Biochemist: The target is the heme-degrading monooxygenase HmoA from Alphaproteobacteria.

Target sequence: MTPTNRLRSAIAATALTMASPAAADVTLINVFEVPAGQEQRAIAAWEEARDFLKTQPGYVTTTLHQAVTPDARFALINVATWTSAEAFAEATRRMREAGVFPAIEGLKINPALYRVVRGDESGTPEQD

Starting minibinder sequence: GVTEEEVEEVLREFREDPKNKEVHRRIKEMLEELLEDAKAGDEEAAELFKEVEIYLSLYDGPGILRGLSEDIEKIFELFDEFVDWEESR

Modelled complex:
Amino acid sequence: MTPTNRLRSAIAATALTMASPAAADVTLINVFEVPAGQEQRAIAAWEEARDFLKTQPGYVTTTLHQAVTPDARFALINVATWTSAEAFAEATRRMREAGVFPAIEGLKINPALYRVVRGDESGTPEQD
Amino acid sequence: GVTEEEVEEVLREFREDPKNKEVHRRIKEMLEELLEDAKAGDEEAAELFKEVEIYLSLYDGPGILRGLSEDIEKIFELFDEFVDWEESR
Repeated sequence: MTPTNRLRSAIAATALTMASPAAADVTLINVFEVPAGQEQRAIAAWEEARDFLKTQPGYVTTTLHQAVTPDARFALINVATWTSAEAFAEATRRMREAGVFPAIEGLKINPALYRVVRGDESGTPEQD
Repeated sequence: GVTEEEVEEVLREFREDPKNKEVHRRIKEMLEELLEDAKAGDEEAAELFKEVEIYLSLYDGPGILRGLSEDIEKIFELFDEFVDWEESR
């Protein structure tokens, strides 16, 4: 066993300790059932919301996914990252006050907040 | 006072039917009590208020709550009041 292995272990332990307190980012995942023929309208509405939200404190990123199979129940899935649930709630409050994001009749949503619990890489927040 | 179990129950009912106006009324009344208790120094009430606000914000972003009922509009006013109170204490 070489001294290098002990240094790597100490560095990894330090990174995990720092990552745990600083890895409080939250992931918003919203799955959308989109009425037939409304996908482009839903995407445009999403872009208006994204343009507002990307200016808000605590915003990190968002990506909108569209199903590649035409019979998928959830035609659109949004995955966003915020630094905290409170930052997300405040940004949403400000978006409501600004009147952004038109309603789409028949759109069904299923939103929730998540955090990463498993992955295939070390979960350091500075790298991801 | 309002308990975490009562909050969890009403939010479950909201998730099952976000347009249910009776649930909107119950949430409004619950938030009024939580805000009063928070202003009186009950930190658990303040935490439960925030939990409800965060949960409803998940639905507010897509615009499905706007104009749905008078009680929803009063809930938004309570959120604003909580933020003002929290910033001033």

All structures and outcomes here are computed rather than measured.

What does I64V/R66A do to the binder?

Structural biologist: In the starting design, our baseline, Ile64 touches target Ile109, and Arg66 hydrogen-bonds to the backbone of target Phe101. The mutant ranks about level. Val64 still reaches Ile109, while Ala66 has no lasting contact, so the hydrogen bond looks dispensable. The baseline stays.

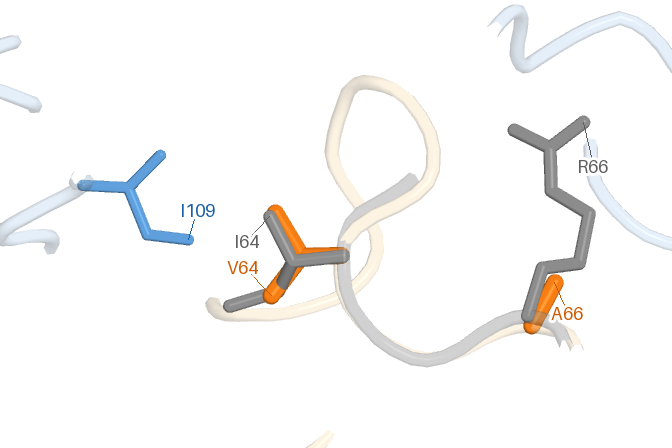
I64V/R66A near target Ile109, with old side chains gray, new ones orange and target residues blue. The close-ups each come from a single predicted structure, whose polar contacts are dashed; the text follows the consensus of the predictions, so the two can differ.

Biochemist: What about F76Y, in the fourth helix?

Structural biologist: Phe76 lies against target Arg96. The predicted effect is strongly negative, and no reliable binding pose emerges. Tyrosine adds only a hydroxyl, which may lack room or a polar partner here.

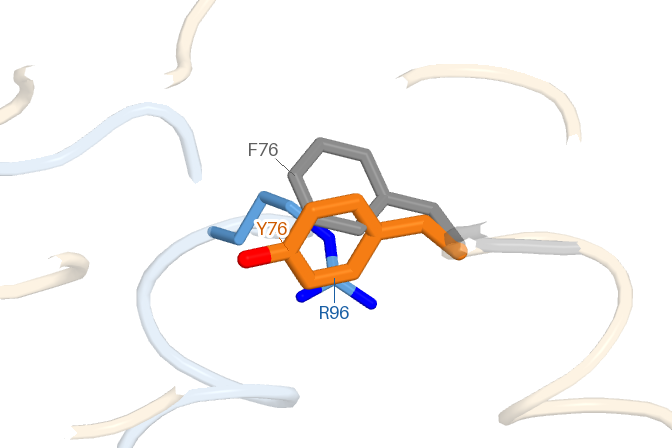
F76Y overlaid on the baseline pose beside target Arg96.

Biochemist: And G61P/P62F, in the loop after the third helix?

Structural biologist: Gly61 grazes target Thr92, Met95 and Phe101, while Pro62 rests on target Phe101 and Ile109. This mutant ranks higher and becomes the baseline. Pro61 meets target Thr92 and Met95, Phe62 reaches target Phe32 and Trp46, and binder Leu58 gains target Leu28. The binder loses Arg66's hydrogen bond and Ser57's contacts with target Phe88 and Thr92. Proline may stiffen the loop while phenylalanine fills an aromatic pocket, but their contributions can't be separated.

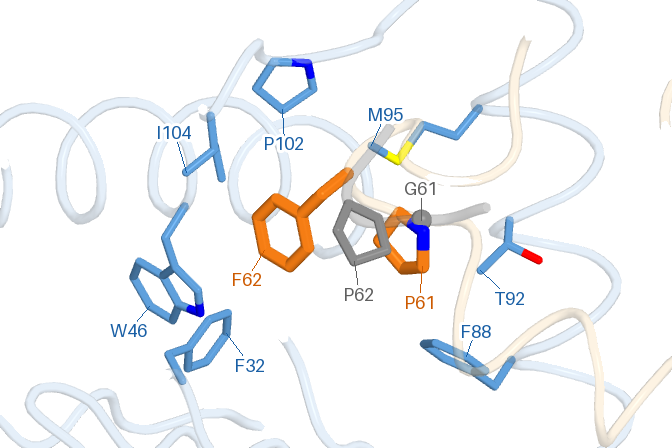
G61P/P62F with target Phe32, Trp46, Thr92 and Met95.

Biochemist: How does E53W fare?

Structural biologist: Glu53, in the third helix, has no lasting target contact. The mutation is predicted to stabilize the complex and joins the baseline. Trp53 lies on target Ala89 and Arg93, and binder Ser57 regains target Phe88 and Thr92, hydrogen-bonding to the latter. The broad indole probably covers the alanine and the arginine's aliphatic stem, steadying one helix against the other.

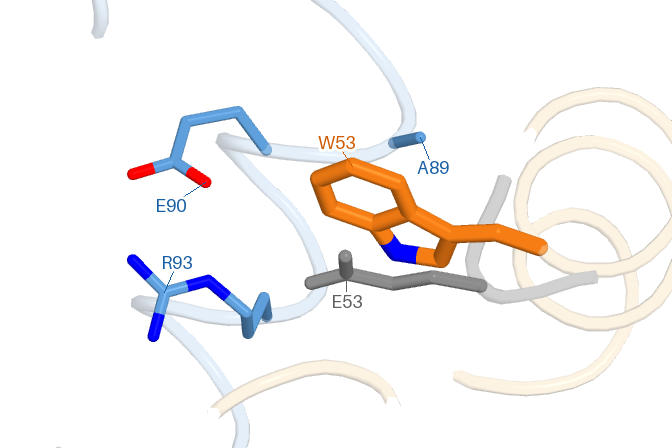
E53W with target Ala89, Glu90 and Arg93.

Biochemist: What happens with S57A?

Structural biologist: Ser57 touches target Phe88, Ala89 and Thr92, with that hydrogen bond to Thr92. The predicted effect is neutral, so serine stays. Alanine keeps all three neighbors without the bond, suggesting that small size matters more than the hydroxyl.

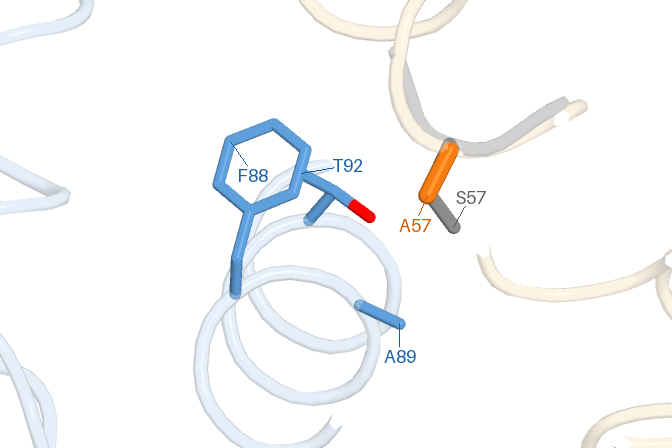
S57A with target Phe88, Ala89 and Thr92.

Biochemist: And the pair W53F/S57A?

Structural biologist: Trp53 covers target Ala89 and Arg93, next to Ser57 on target Phe88, Ala89 and Thr92. The pair is computed to be highly unfavorable. Both new residues keep those neighbors, but the binder shifts, losing contacts that include Asp60's salt bridge to target Arg96 and Leu58's hold on target Leu28. Since S57A alone is neutral, suspicion falls on the smaller ring at 53, at least in this combination.

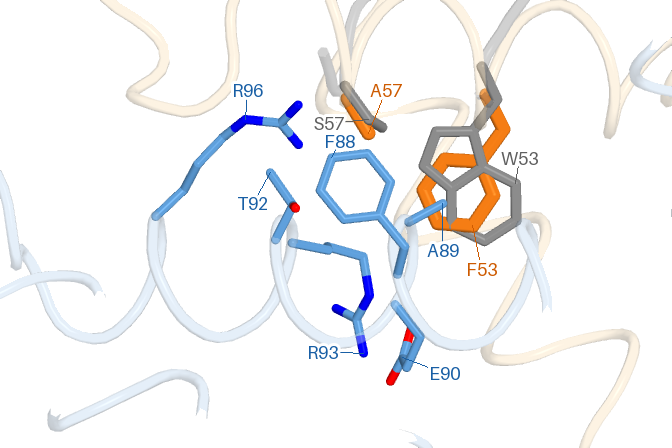
W53F/S57A with target Phe88, Ala89, Thr92 and Arg93.

Biochemist: What comes of F62I/F79D?

Structural biologist: Phe62 nestles against target Phe32 and Trp46, and Phe79, in the fourth helix, just brushes target Arg93. The mutant ranks far lower, with no dependable pose. Branched isoleucine may fit the pocket poorly, or aspartate may disturb the binder's own packing; either could be responsible.

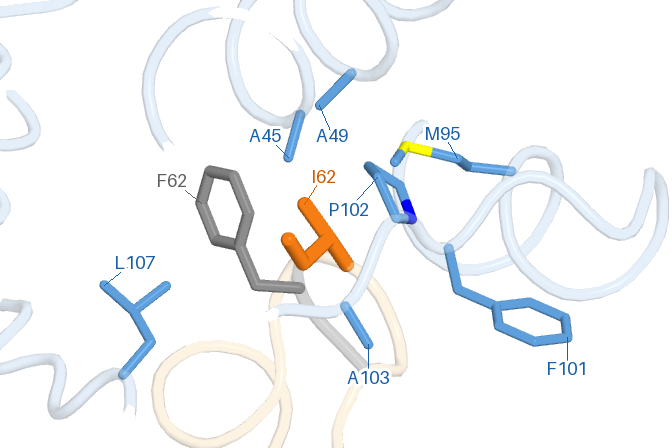
F62I overlaid on the baseline pose near target Ala45, Met95, Phe101 and Leu107.

Biochemist: What about the charge reversal E47K?

Structural biologist: Glu47, in the third helix, makes no persistent contact with the target. The ranking is essentially unchanged, and the baseline stands. Lysine finds no partner either, which probably explains the indifference to charge.

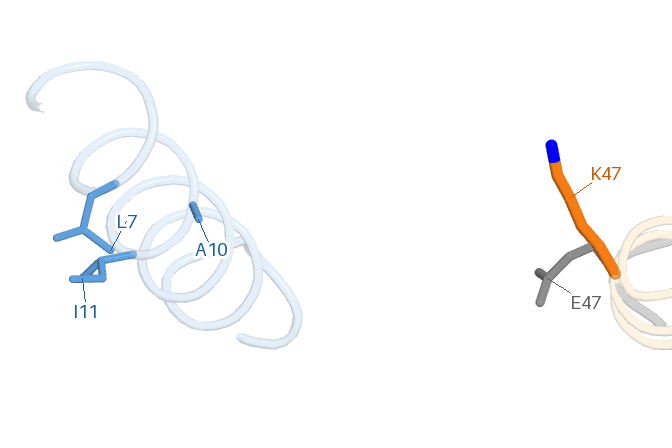
E47K with target Leu7, Ala10 and Ile11.

Biochemist: How does F62M compare?

Structural biologist: It replaces the ring that touches target Phe32 and Trp46. The mutation is computed to be neutral and isn't kept. Met62 retains both partners and adds target Ala45 and Leu107, while binder Glu51 gains a salt bridge to target Arg8. A flexible hydrophobic chain can apparently substitute for the ring, though extra contacts bring no predicted gain.

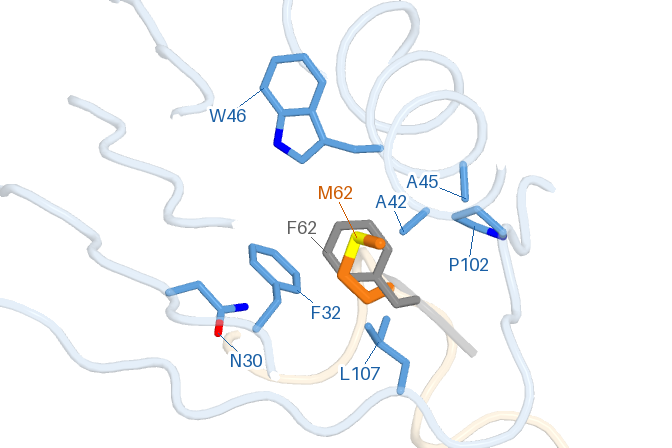
F62M with target Phe32, Ala45, Trp46 and Leu107.

Biochemist: And R15M/L58D?

Structural biologist: Arg15, in the first helix, only skims target Pro111, while Leu58, in the third, sits among target Leu28, Phe88, Pro111 and Leu113. The pair is predicted to destabilize the complex severely, leaving no convincing pose. Burying a carboxylate in that hydrophobic patch is the likelier cause, although R15M may contribute.

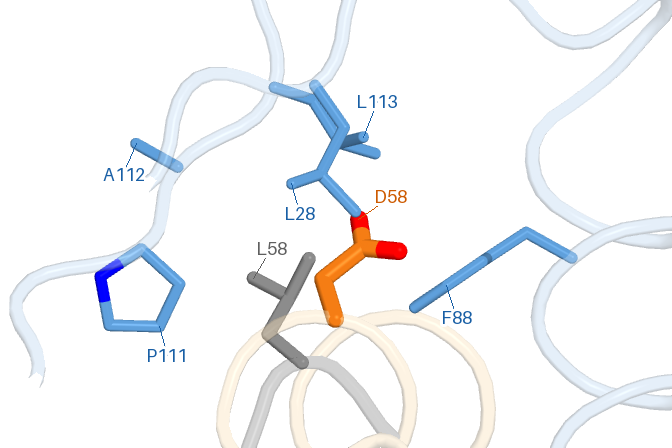
L58D overlaid on the baseline pose among target Leu28, Phe88, Pro111 and Leu113.

Biochemist: What does P18I/W53Y do?

Structural biologist: Pro18 is a loop residue with no regular target contact, and Trp53 lies over target Ala89 and Arg93. The predicted effect is large and negative, and the binder's placement becomes uncertain. As with phenylalanine, a single ring may be a poor substitute for the indole, but losing the proline could also alter the fold.

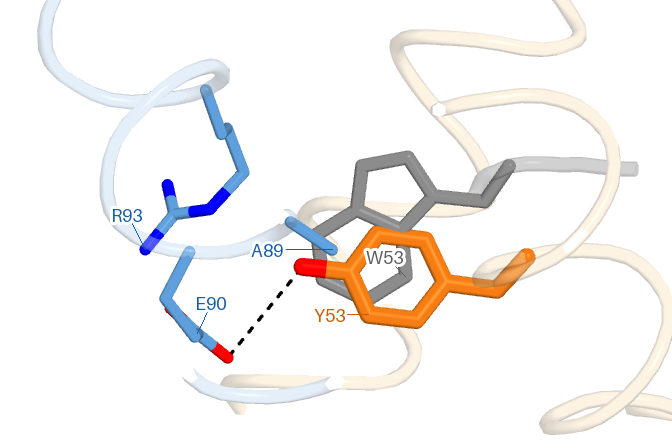
W53Y with target Ala89, Glu90 and Arg93.

Biochemist: What about E43R?

Structural biologist: Glu43, in the third helix, has no steady partner on the target. This mutant ranks alongside the baseline, which stays. Arginine also makes no lasting contact, so the position probably lies outside the interface.

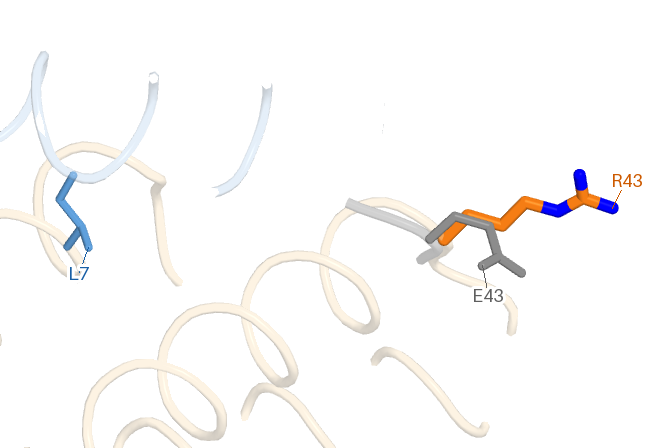
E43R with target Leu7.

Biochemist: How does K50S/D80E turn out?

Structural biologist: Lys50, in the third helix, makes glancing contact with target Glu86. Asp80, in the fourth, forms salt bridges with target Arg93 and Arg96, close to the like charge of target Glu97. The mutant ranks much lower and has no trustworthy pose. The longer glutamate might misalign those bridges or approach Glu97, while serine might weaken the helix or remove a useful positive charge. Neither mutation is isolated.

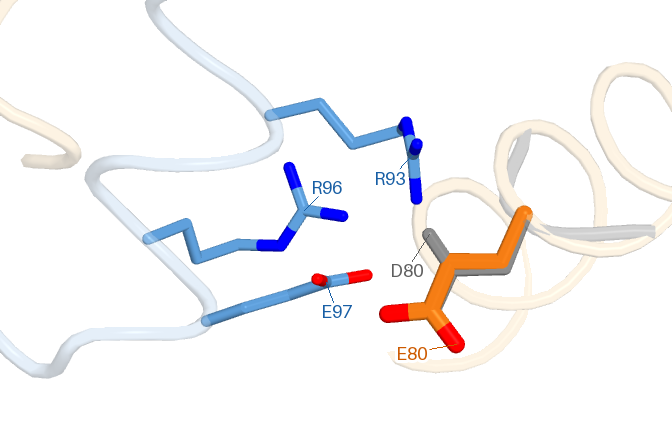
D80E overlaid on the baseline pose with target Arg93, Arg96 and Glu97.

Biochemist: And F76D?

Structural biologist: The Phe76 ring rests on target Arg96. Replacing it is computed to be very unfavorable. Asp76 forms a salt bridge with that arginine, but the binder shifts and its Asp60 loses its own bridge there. Together with the tyrosine result, this suggests a need for a nonpolar ring, which an ion pair doesn't replace.

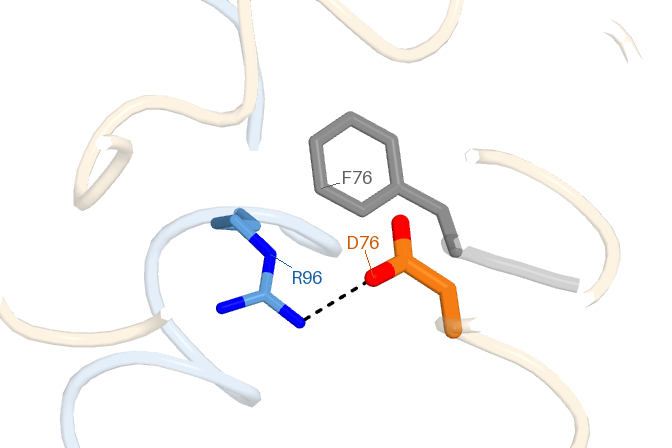
F76D beside target Arg96.

Biochemist: What happens with S57D?

Structural biologist: Ser57 fits against target Phe88, Ala89 and Thr92 and hydrogen-bonds to the threonine. The mutation is predicted to destabilize the complex greatly, and no clear pose remains. Since alanine is tolerated, the trouble is probably aspartate's charge and extra bulk in a tight space.

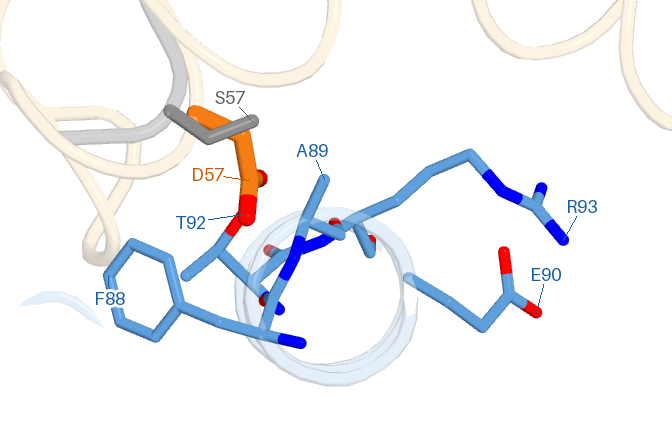
S57D overlaid on the baseline pose with target Phe88, Ala89 and Thr92.

Biochemist: What about E43D/E47M?

Structural biologist: Neither glutamate holds a contact with the target. The predicted effect is negligible, and the baseline is retained. The replacements make no lasting contact either, consistent with two permissive surface positions.

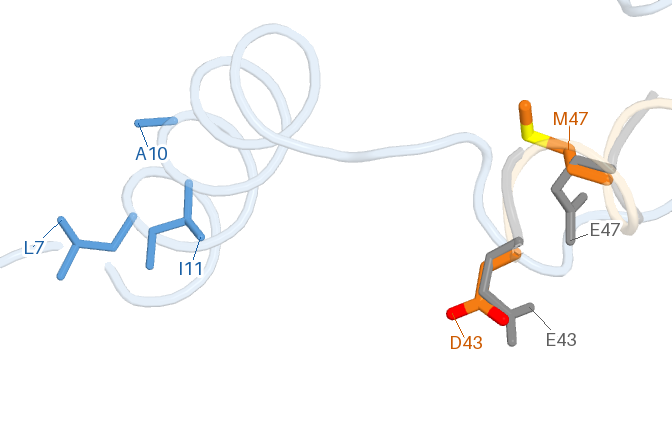
E43D/E47M with target Leu7, Ala10 and Ile11.

Biochemist: And L58F/R66Q?

Structural biologist: Leu58 touches target Leu28, Phe88, Pro111 and Leu113, and Arg66 now leans on target Phe101. The mutant ranks about the same and isn't adopted. Both replacements keep those partners, so the patch around 58 seems to accept a larger hydrophobic group. Binder Ser57 loses target Thr92, and binder Asp60 trades its salt bridge for contact with that threonine, so the bridge may not be essential.

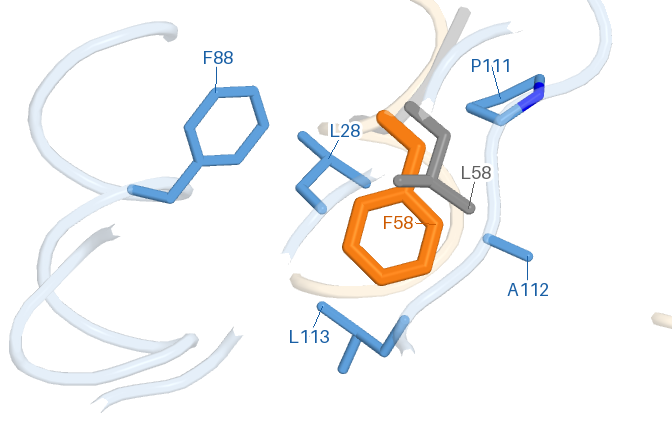
L58F with target Leu28, Phe88, Pro111 and Leu113.

Biochemist: Which design is best overall?

Structural biologist: The one carrying E53W/G61P/P62F, which ranks far higher than the start and has a confidently predicted interface.

Final sequence: GVTEEEVEEVLREFREDPKNKEVHRRIKEMLEELLEDAKAGDEEAAELFKEVWIYLSLYDPFGILRGLSEDIEKIFELFDEFVDWEESR

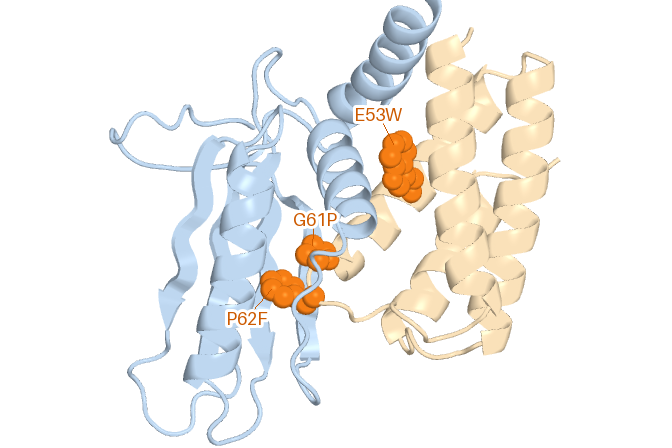
The final complex, with the target pale blue, the binder pale orange and the mutated side chains as orange spheres.

Biochemist: So what does this target want from a binder?

Structural biologist: The predictions favor a hydrophobic center: leucine or phenylalanine at binder position 58 against target Leu28, Phe88, Pro111 and Leu113, and phenylalanine or methionine at 62 against target Phe32 and Trp46, preceded by proline at 61. Along the target helix bearing Ala89, Thr92, Arg93 and Arg96, they favor tryptophan at binder position 53, serine or alanine at 57, and phenylalanine at 76. Binder Asp80, paired with both arginines, seems worth keeping, while positions 43, 47 and 66 tolerate change.

They argue against aspartate at 57 and against tyrosine or aspartate at 76. Less certainly, because other mutations accompany them, they disfavor smaller rings at 53, aspartate at 58 or 79, isoleucine at 62 and glutamate at 80.